The starting design was a 91-residue minibinder modelled against a phasin domain-containing protein from Nitrobacteraceae. Structures and changes in binding were all predicted by computation, and none was measured.

Target: MTEANQRISNFMLGVQKLMLEEFVFLGSEFLDRTQTEMNLFSEFVSKMAGAHSVKGISTMYEECREHQLEFIRRDCDRILKNSEHVIDAASDLFKSHPLN

Starting design: SKLEVYKIVLKLYKKQLEELEEALPKNIIALFSIIKELEEISEEEKEEKEEAEEKAKKTLLDVLVDAVSIFRVKQPIKYLEKLVEKEEEKQ

Folding the sequences together gives this model.
Amino acid sequence: MTEANQRISNFMLGVQKLMLEEFVFLGSEFLDRTQTEMNLFSEFVSKMAGAHSVKGISTMYEECREHQLEFIRRDCDRILKNSEHVIDAASDLFKSHPLN
Amino acid sequence: SKLEVYKIVLKLYKKQLEELEEALPKNIIALFSIIKELEEISEEEKEEKEEAEEKAKKTLLDVLVDAVSIFRVKQPIKYLEKLVEKEEEKQ
């Protein structure tokens, strides 16, 4: 009983550590991506201000939108894959410290 | 003029935000519907279960993309609102 409680406690601490590390990593990646996107957006706005037609503006906007959506989809796919990694790592911790 | 360009682009982003705010709850509802479907599929119906799980993963991705897109679209909107304000002060 006491050994089983110790194993449960260690497992929960391990899961908490993995979740915190993943949260810090994802938060850091999110901030870096946001800065990159705002830099790219500022450049596109400068090019849009030089456009001579509404069609030119619409074309530039659609290109920017497509790039932003592609980055967002890649970031979201990475988030889902990292979540699977955390679940797999937690499973491995549980297998290494089975409850008896 | 710069002001007209900024206003046109701002309108385009605001429309995108409205579309995203409409899409997010619809995709969440679709996800819950698939989760309920999964609860009703027996373990013996392996092929049907795998199809529903793949559909759930795709829908979950759509939900996450909608949520992140809402956050990301608000930043260009704020930036453009500042640019519009600055240009109107020059006039």
């Amino acid at each position: 009983m006491t050994e089983a409680n110790q194993r449960i406690s260690n497992f929960m601490l391990g899961v908490q550590k993995l979740m915190l590390e993943e949260f810090v990593f994802l938060g850091s990646e999110f901030l870096d991506r946001t800065q990159t996107e705002m830099n790219l957006f500022s450049e596109f706005v400068s090019k849009m201000a030089g456009a001579h037609s509404v069609k030119g503006i619409s074309t530039m906007y659609e290109e920017c939108r497509e790039h932003q959506l592609e980055f967002i989809r890649r970031d979201c796919d990475r988030i889902l894959k990292n979540s699977e990694h955390v679940i797999d790592a937690a499973s491995d911790l549980f297998k290494s410290h089975p409850l008896n | 003029s710069k002001l007209e360009v900024y206003k046109i682009v701002l309108k385009l982003y605001k429309k995108q935000l409205e579309e995203l705010e409409e899409a997010l709850p619809k995709n969440i509802i679709a996800l819950f519907s698939i989760i309920k479907e999964l609860e009703e599929i027996s373990e013996e119906e392996k092929e049907e279960k795998e199809e529903a799980e793949e559909k759930a993963k795709k829908t979950l991705l759509d939900v996450l993309v909608d949520a992140v897109s809402i956050f990301r679209v608000k930043q260009p909107i704020k930036y453009l609102e500042k640019l519009v304000e600055k240009e109107e002060e020059k006039q």

Two binder helices lay against a helical, largely nonpolar target surface. Helix 1 covered target V45, M48, A49, I57 and Y61. Helix 2 ran from target L80 and C76, past I72 and F30, to M38 and F41, with binder R72 forming salt bridges to target E37 and D75. This design was the first template, the running best against which each mutant was compared.

## Mutant 1: L64Y

Binder L64 rested against target C76 and L80. Tyrosine here was predicted to impair binding, and the complex could not be modelled reliably. The larger, hydroxyl-bearing ring may have fitted this nonpolar patch poorly.

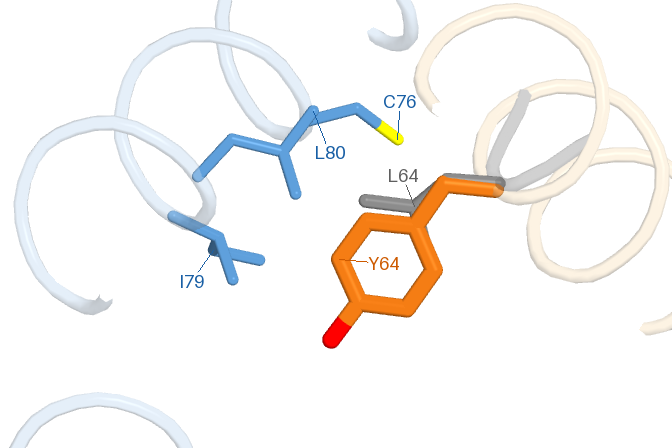
L64Y near target C76, I79 and L80, with the old side chain gray, the new one orange and target residues blue. Here and below, any dashes link polar atoms that lie close in one sampled model; some don't hold up in repeat predictions, and the text doesn't count them.

## Mutant 2: Y13F, Q16N, L61E

Binder Y13 contacted target F41 and Y61, Q16 hydrogen-bonded to target Y61 and touched R65, and L61 met target C76 and L80. Predicted binding was much weaker, with no dependable placement. A carboxylate on a nonpolar patch was a plausible cause, but the substitutions were not separated.

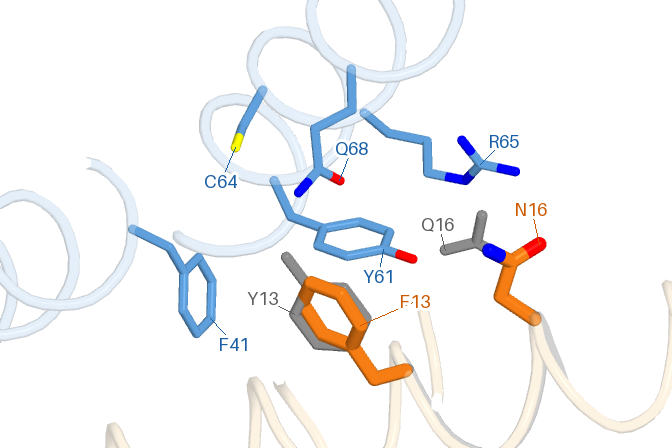
Y13F and Q16N beside target F41, Y61, R65 and Q68.

## Mutant 3: L64K

Lysine replaced the binder leucine facing target C76 and L80. The substitution was predicted to be deleterious and left the binder's position uncertain. Like tyrosine, lysine brought a polar tip to a site that probably preferred compact hydrocarbon.

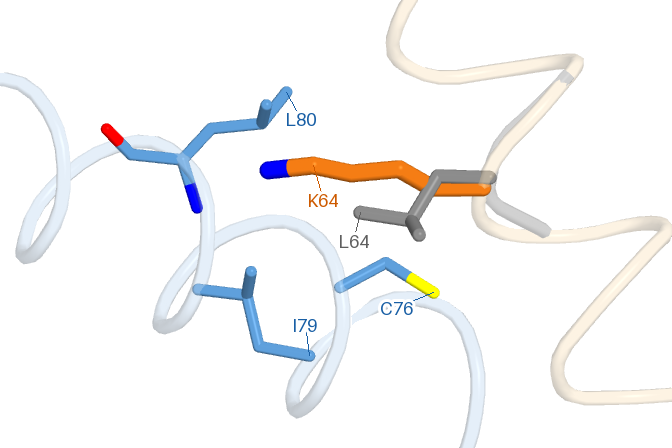
L64K overlaid on the template's pose, near target C76, I79 and L80.

## Mutant 4: L12W, A52V, V65I

Binder L12 touched target Y61 and made a backbone hydrogen bond to it, V65 met target I72, R73 and C76, and A52 had no consistent partner. The combination was predicted to improve binding and became the template.

W12 spread across target I57, S58 and Y61, I65 kept only target C76, and V52 stayed out of contact. Binder Y13 gained a hydrogen bond to target Q68, while binder I8 lost target I57. Extra buried surface may have helped, though no single substitution could be credited.

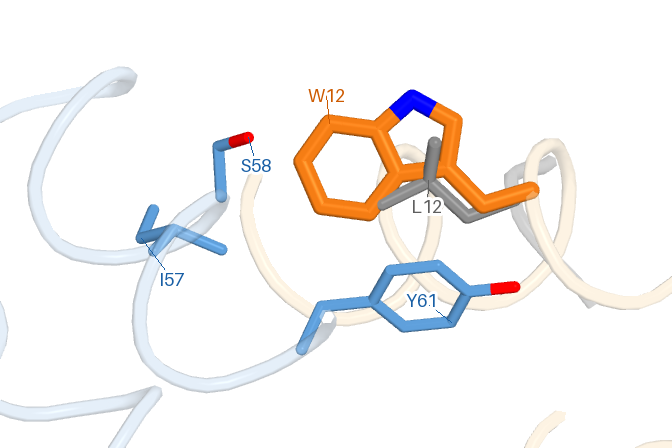
L12W with target I57, S58 and Y61.

## Mutant 5: V68W, Q75V

Binder V68 sat against target I72 and C76, whereas Q75 only grazed target M38. The pair was predicted to be strongly deleterious, and no reliable arrangement emerged. Tryptophan may have overfilled the valine's space, although it was not tested alone.

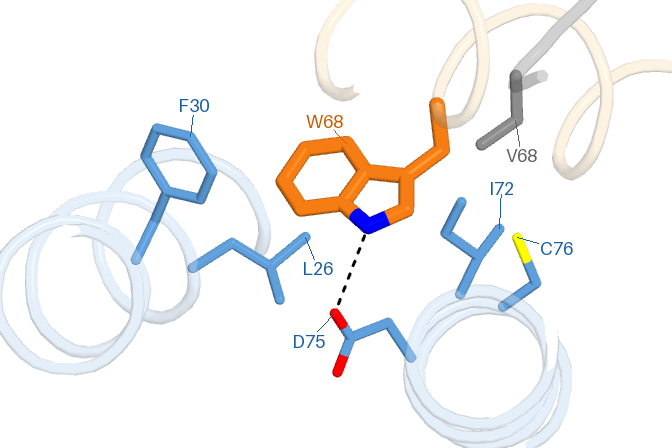
V68W among target F30, I72, D75 and C76.

## Mutant 6: V5L, L61Y, R72W

Binder V5 contacted target M48, A49 and I57, and L61 met target C76 and L80. Binder R72 lay along target I72 and paired with D75. Together the substitutions were predicted to impair binding severely, leaving the docking unresolved. Removing the salt bridge was one possible cause among several.

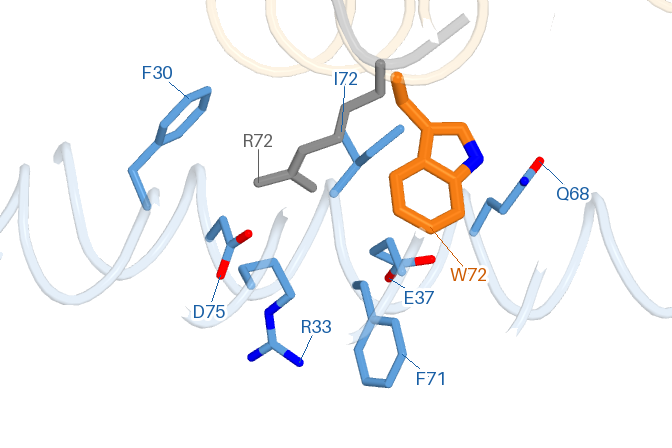
R72W overlaid on the template's pose, near target F30, E37, I72 and D75.

## Mutant 7: Y13N, S69V

Binder Y13 touched target F41 and Y61 and hydrogen-bonded to Q68, while S69 brushed target I72. Predicted binding was far weaker, without a trustworthy model of the complex. Losing the aromatic ring seemed the likelier cause, but S69V could have contributed.

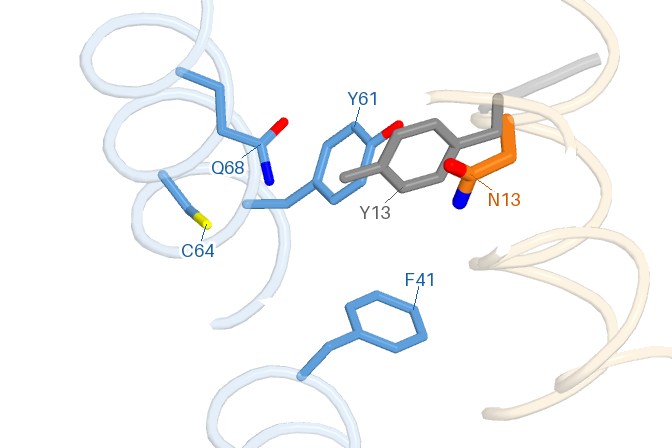
Y13N near target F41, Y61 and Q68.

## Mutant 8: R72F

This time binder R72, the partner of target I72 and D75, changed alone. Phenylalanine was predicted to be highly deleterious, and the binder could not be placed with confidence. Neither this ring nor the earlier tryptophan could pair with target D75, suggesting that the charge mattered.

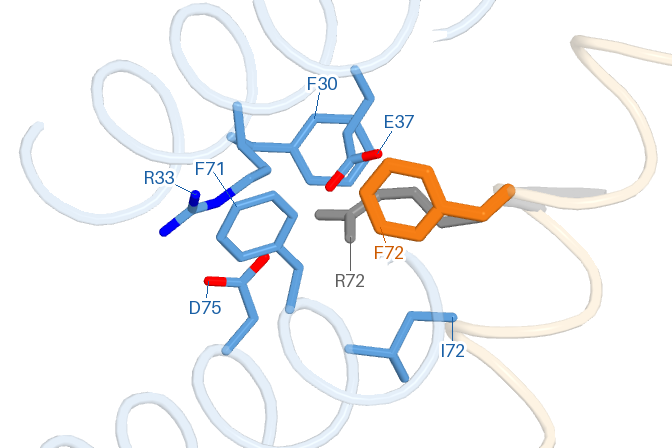
R72F overlaid on the template's pose, near target F30, E37, I72 and D75.

## Mutant 9: Y13D

Aspartate replaced the binder tyrosine that met target F41, Y61 and Q68. This was predicted to impair binding greatly, again with no dependable geometry. Like asparagine, aspartate was probably too short and polar to cover the target's aromatic residues.

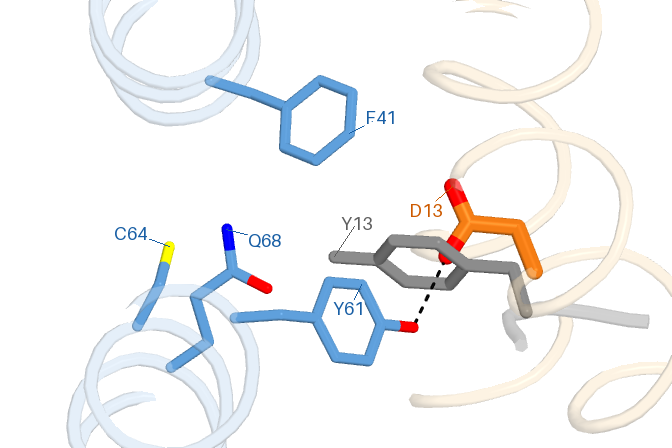
Y13D near target F41, Y61 and Q68.

## Mutant 10: Q16E

In the template, binder Q16 only lightly touched target Y61 and R65. Glutamate was predicted to be beneficial and was carried forward. It lay against target R65 and formed a salt bridge, so the gain probably came from adding a complementary charge at the same reach.

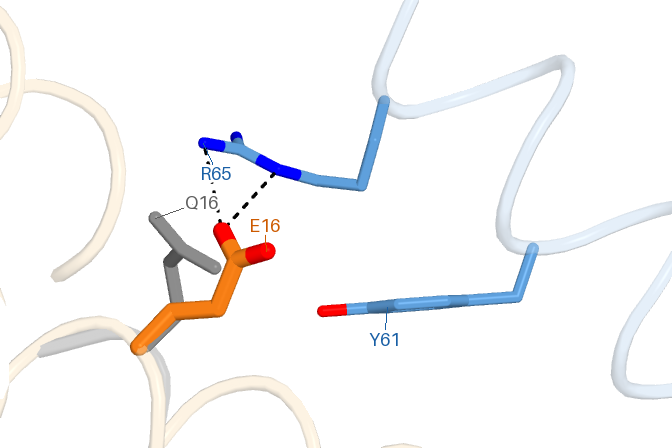
Q16E with target Y61 and R65.

## Mutant 11: P76K

Binder P76, within helix 2, contacted target F41. With lysine, predicted binding was stronger, and this mutant became the template. K76 kept target F41, reached Q68 and formed a salt bridge with E37. Binder V68 and L80 gained target F30 and V45, respectively, while helix 1 lost some contact. Both the longer side chain and the removal of a helix-distorting proline may have helped.

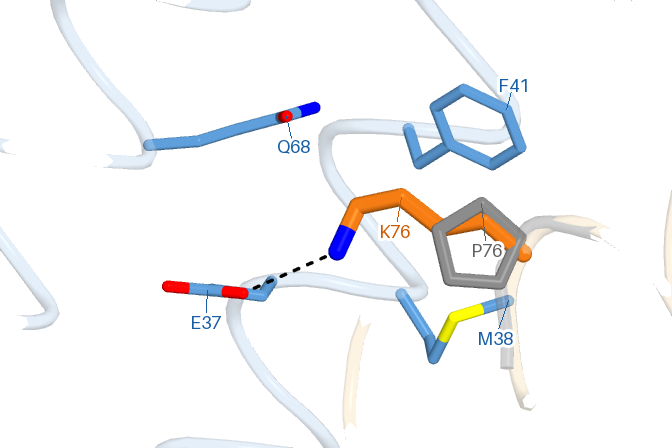
P76K with target E37, M38, F41 and Q68.

## Mutant 12: Q75L, K76Q

Binder Q75 skimmed target M38, while K76 paired with target E37 and touched F41 and Q68. The double substitution was predicted to improve binding, and both changes entered the template.

L75 settled against target M38, and Q76 met target M38 and F41. Binder positions 72 and 76 both lost salt bridges to target E37, and R72 came near the like-charged target R33. Better coverage of the methionine may have outweighed these costs, though the two contributions were not separated.

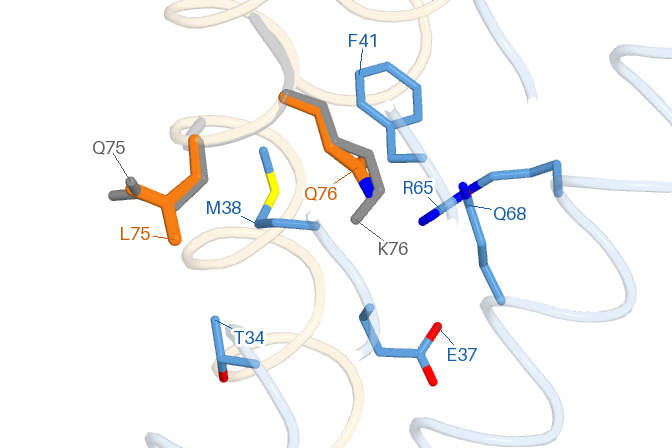
K76Q and Q75L near target E37, M38 and F41.

## Mutant 13: V5Q

Binder V5 lay against target M48, A49 and I57. Glutamine was predicted to be neutral, so the template stayed. Q5 lost target M48 but kept the other two and hydrogen-bonded to the backbone of target A51, perhaps an even trade.

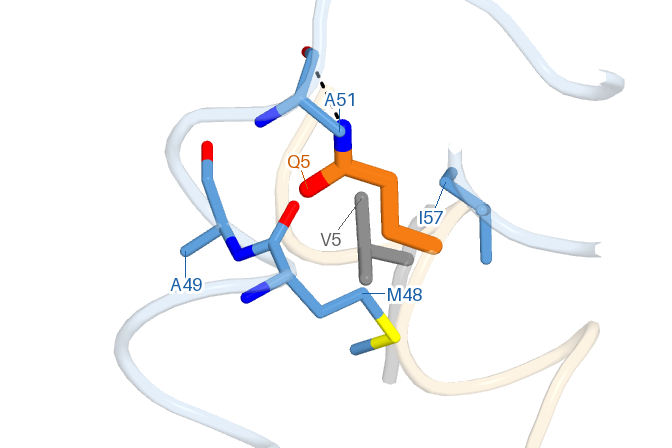
V5Q with target M48, A49, A51 and I57.

## Mutant 14: L61F

Binder L61 contacted target C76, D77 and L80. Phenylalanine left predicted binding essentially unchanged and was not retained. The ring kept those partners and added target R73, suggesting room for a larger nonpolar residue but little reward.

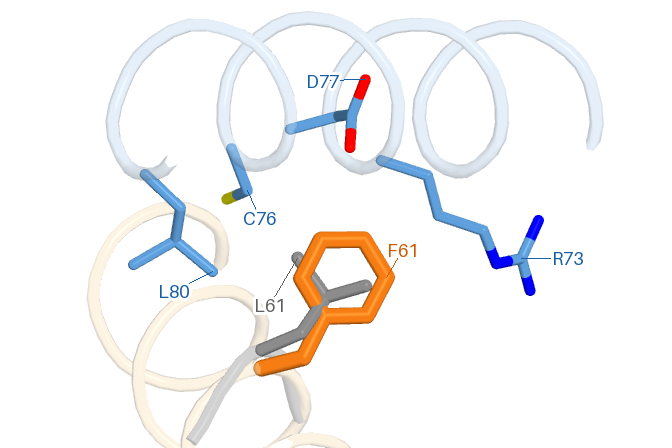
L61F with target R73, C76, D77 and L80.

## Mutant 15: I41E, V68F, L80I

Binder V68 touched target F30, I72 and C76, binder L80 met target F41 and V45, and loop residue I41 had no regular partner. The set was predicted to be deleterious.

F68 exchanged target I72 for I79, I80 lost target V45, and E41 remained out of contact. Binder Y13 also lost its hydrogen bond to target Q68. Disturbed packing may have been responsible, but no substitution was isolated.

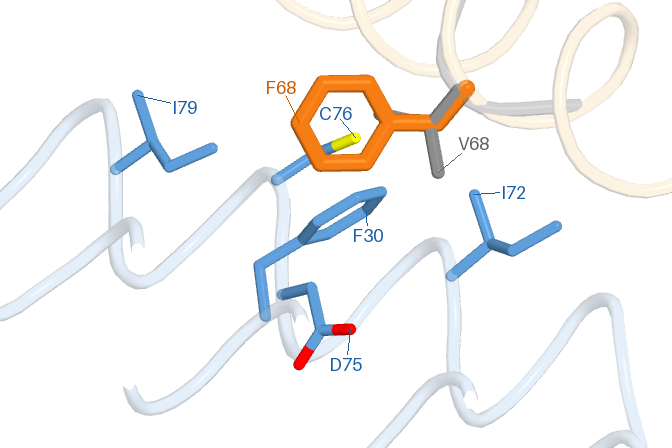
V68F among target F30, I72, C76 and I79.

## Mutant 16: F71Q

Binder F71 leaned on target F30. Predicted binding was weaker with glutamine, which was discarded. Q71 still touched target F30, so contacts alone did not explain the loss. An amide was probably a poorer partner for that ring.

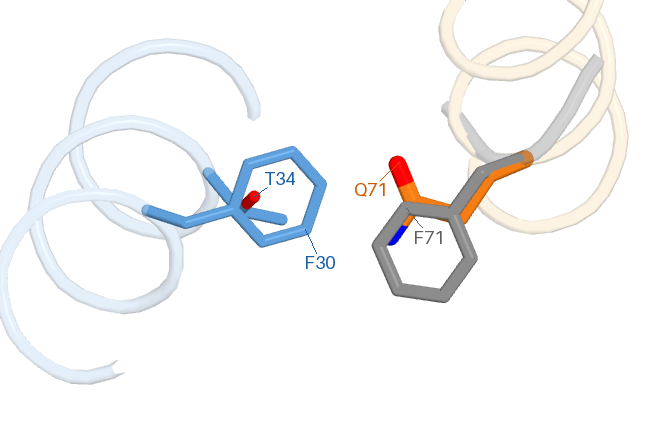
F71Q with target F30 and T34.

## Mutant 17: V5G

Glycine replaced the binder valine facing target M48, A49 and I57. The substitution was predicted to be neutral and was not adopted. G5 made only faint contact with target M48 and I57, but binder K2 and Y6 picked up target A49 and M48, respectively, possibly compensating.

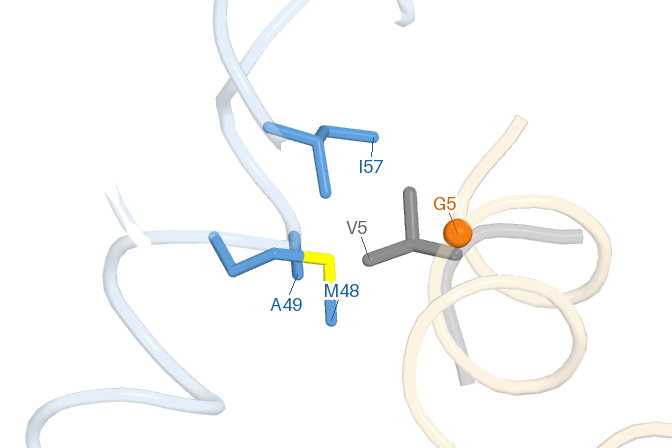
V5G near target M48, A49 and I57.

## Mutant 18: W12L

Binder W12 covered target I57, S58 and Y61. Restoring leucine was predicted to be neutral, and the template kept tryptophan. L12 touched only target Y61, while binder I8 regained target I57. Tryptophan thus appeared dispensable here, which cautioned against crediting it for mutant 4.

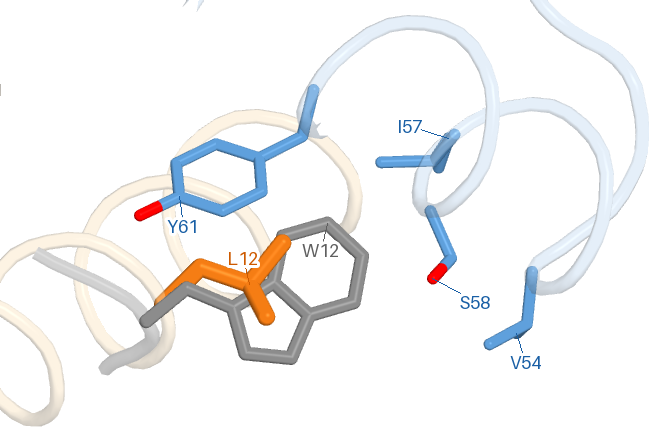
W12L with target V54, I57, S58 and Y61.

## The final design

Mutant 12 was the best overall, carrying L12W, Q16E, A52V, V65I, Q75L and P76Q. Its interface was modelled with confidence, and predicted binding was much stronger than at the start.

Final design: SKLEVYKIVLKWYKKELEELEEALPKNIIALFSIIKELEEISEEEKEEKEEVEEKAKKTLLDVLIDAVSIFRVKLQIKYLEKLVEKEEEKQ

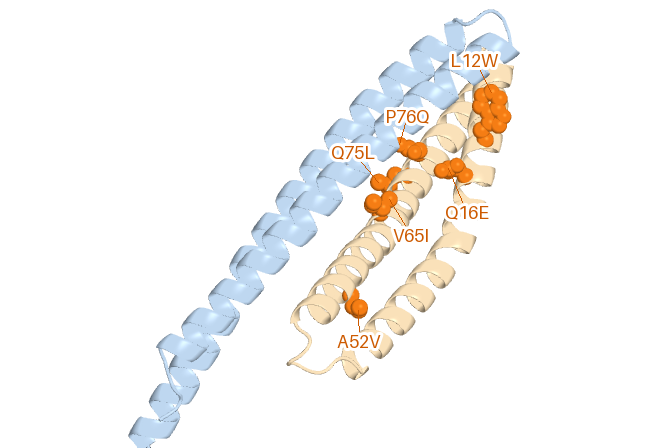
The final complex, with the target pale blue, the binder pale orange and side chains that differ from the start as orange spheres.

The predictions favored nonpolar coverage supported by well-placed charges. Along binder helix 1, they favored Y13 against target F41 and Y61, and glutamate at 16 opposite target R65. Along helix 2, they favored L64 against target C76 and L80, F71 against target F30, and R72 paired with target D75. Replacing binder P76 was predicted to help, as was the L75 and Q76 pair over target M38 and F41. Binder positions 5, 12 and 61 tolerated some variation.

The predictions disfavored short polar residues at binder position 13, tyrosine or lysine at 64, glutamine at 71 and aromatics at 72. Large rings at 68 also looked unfavorable, though they were tried only alongside other substitutions.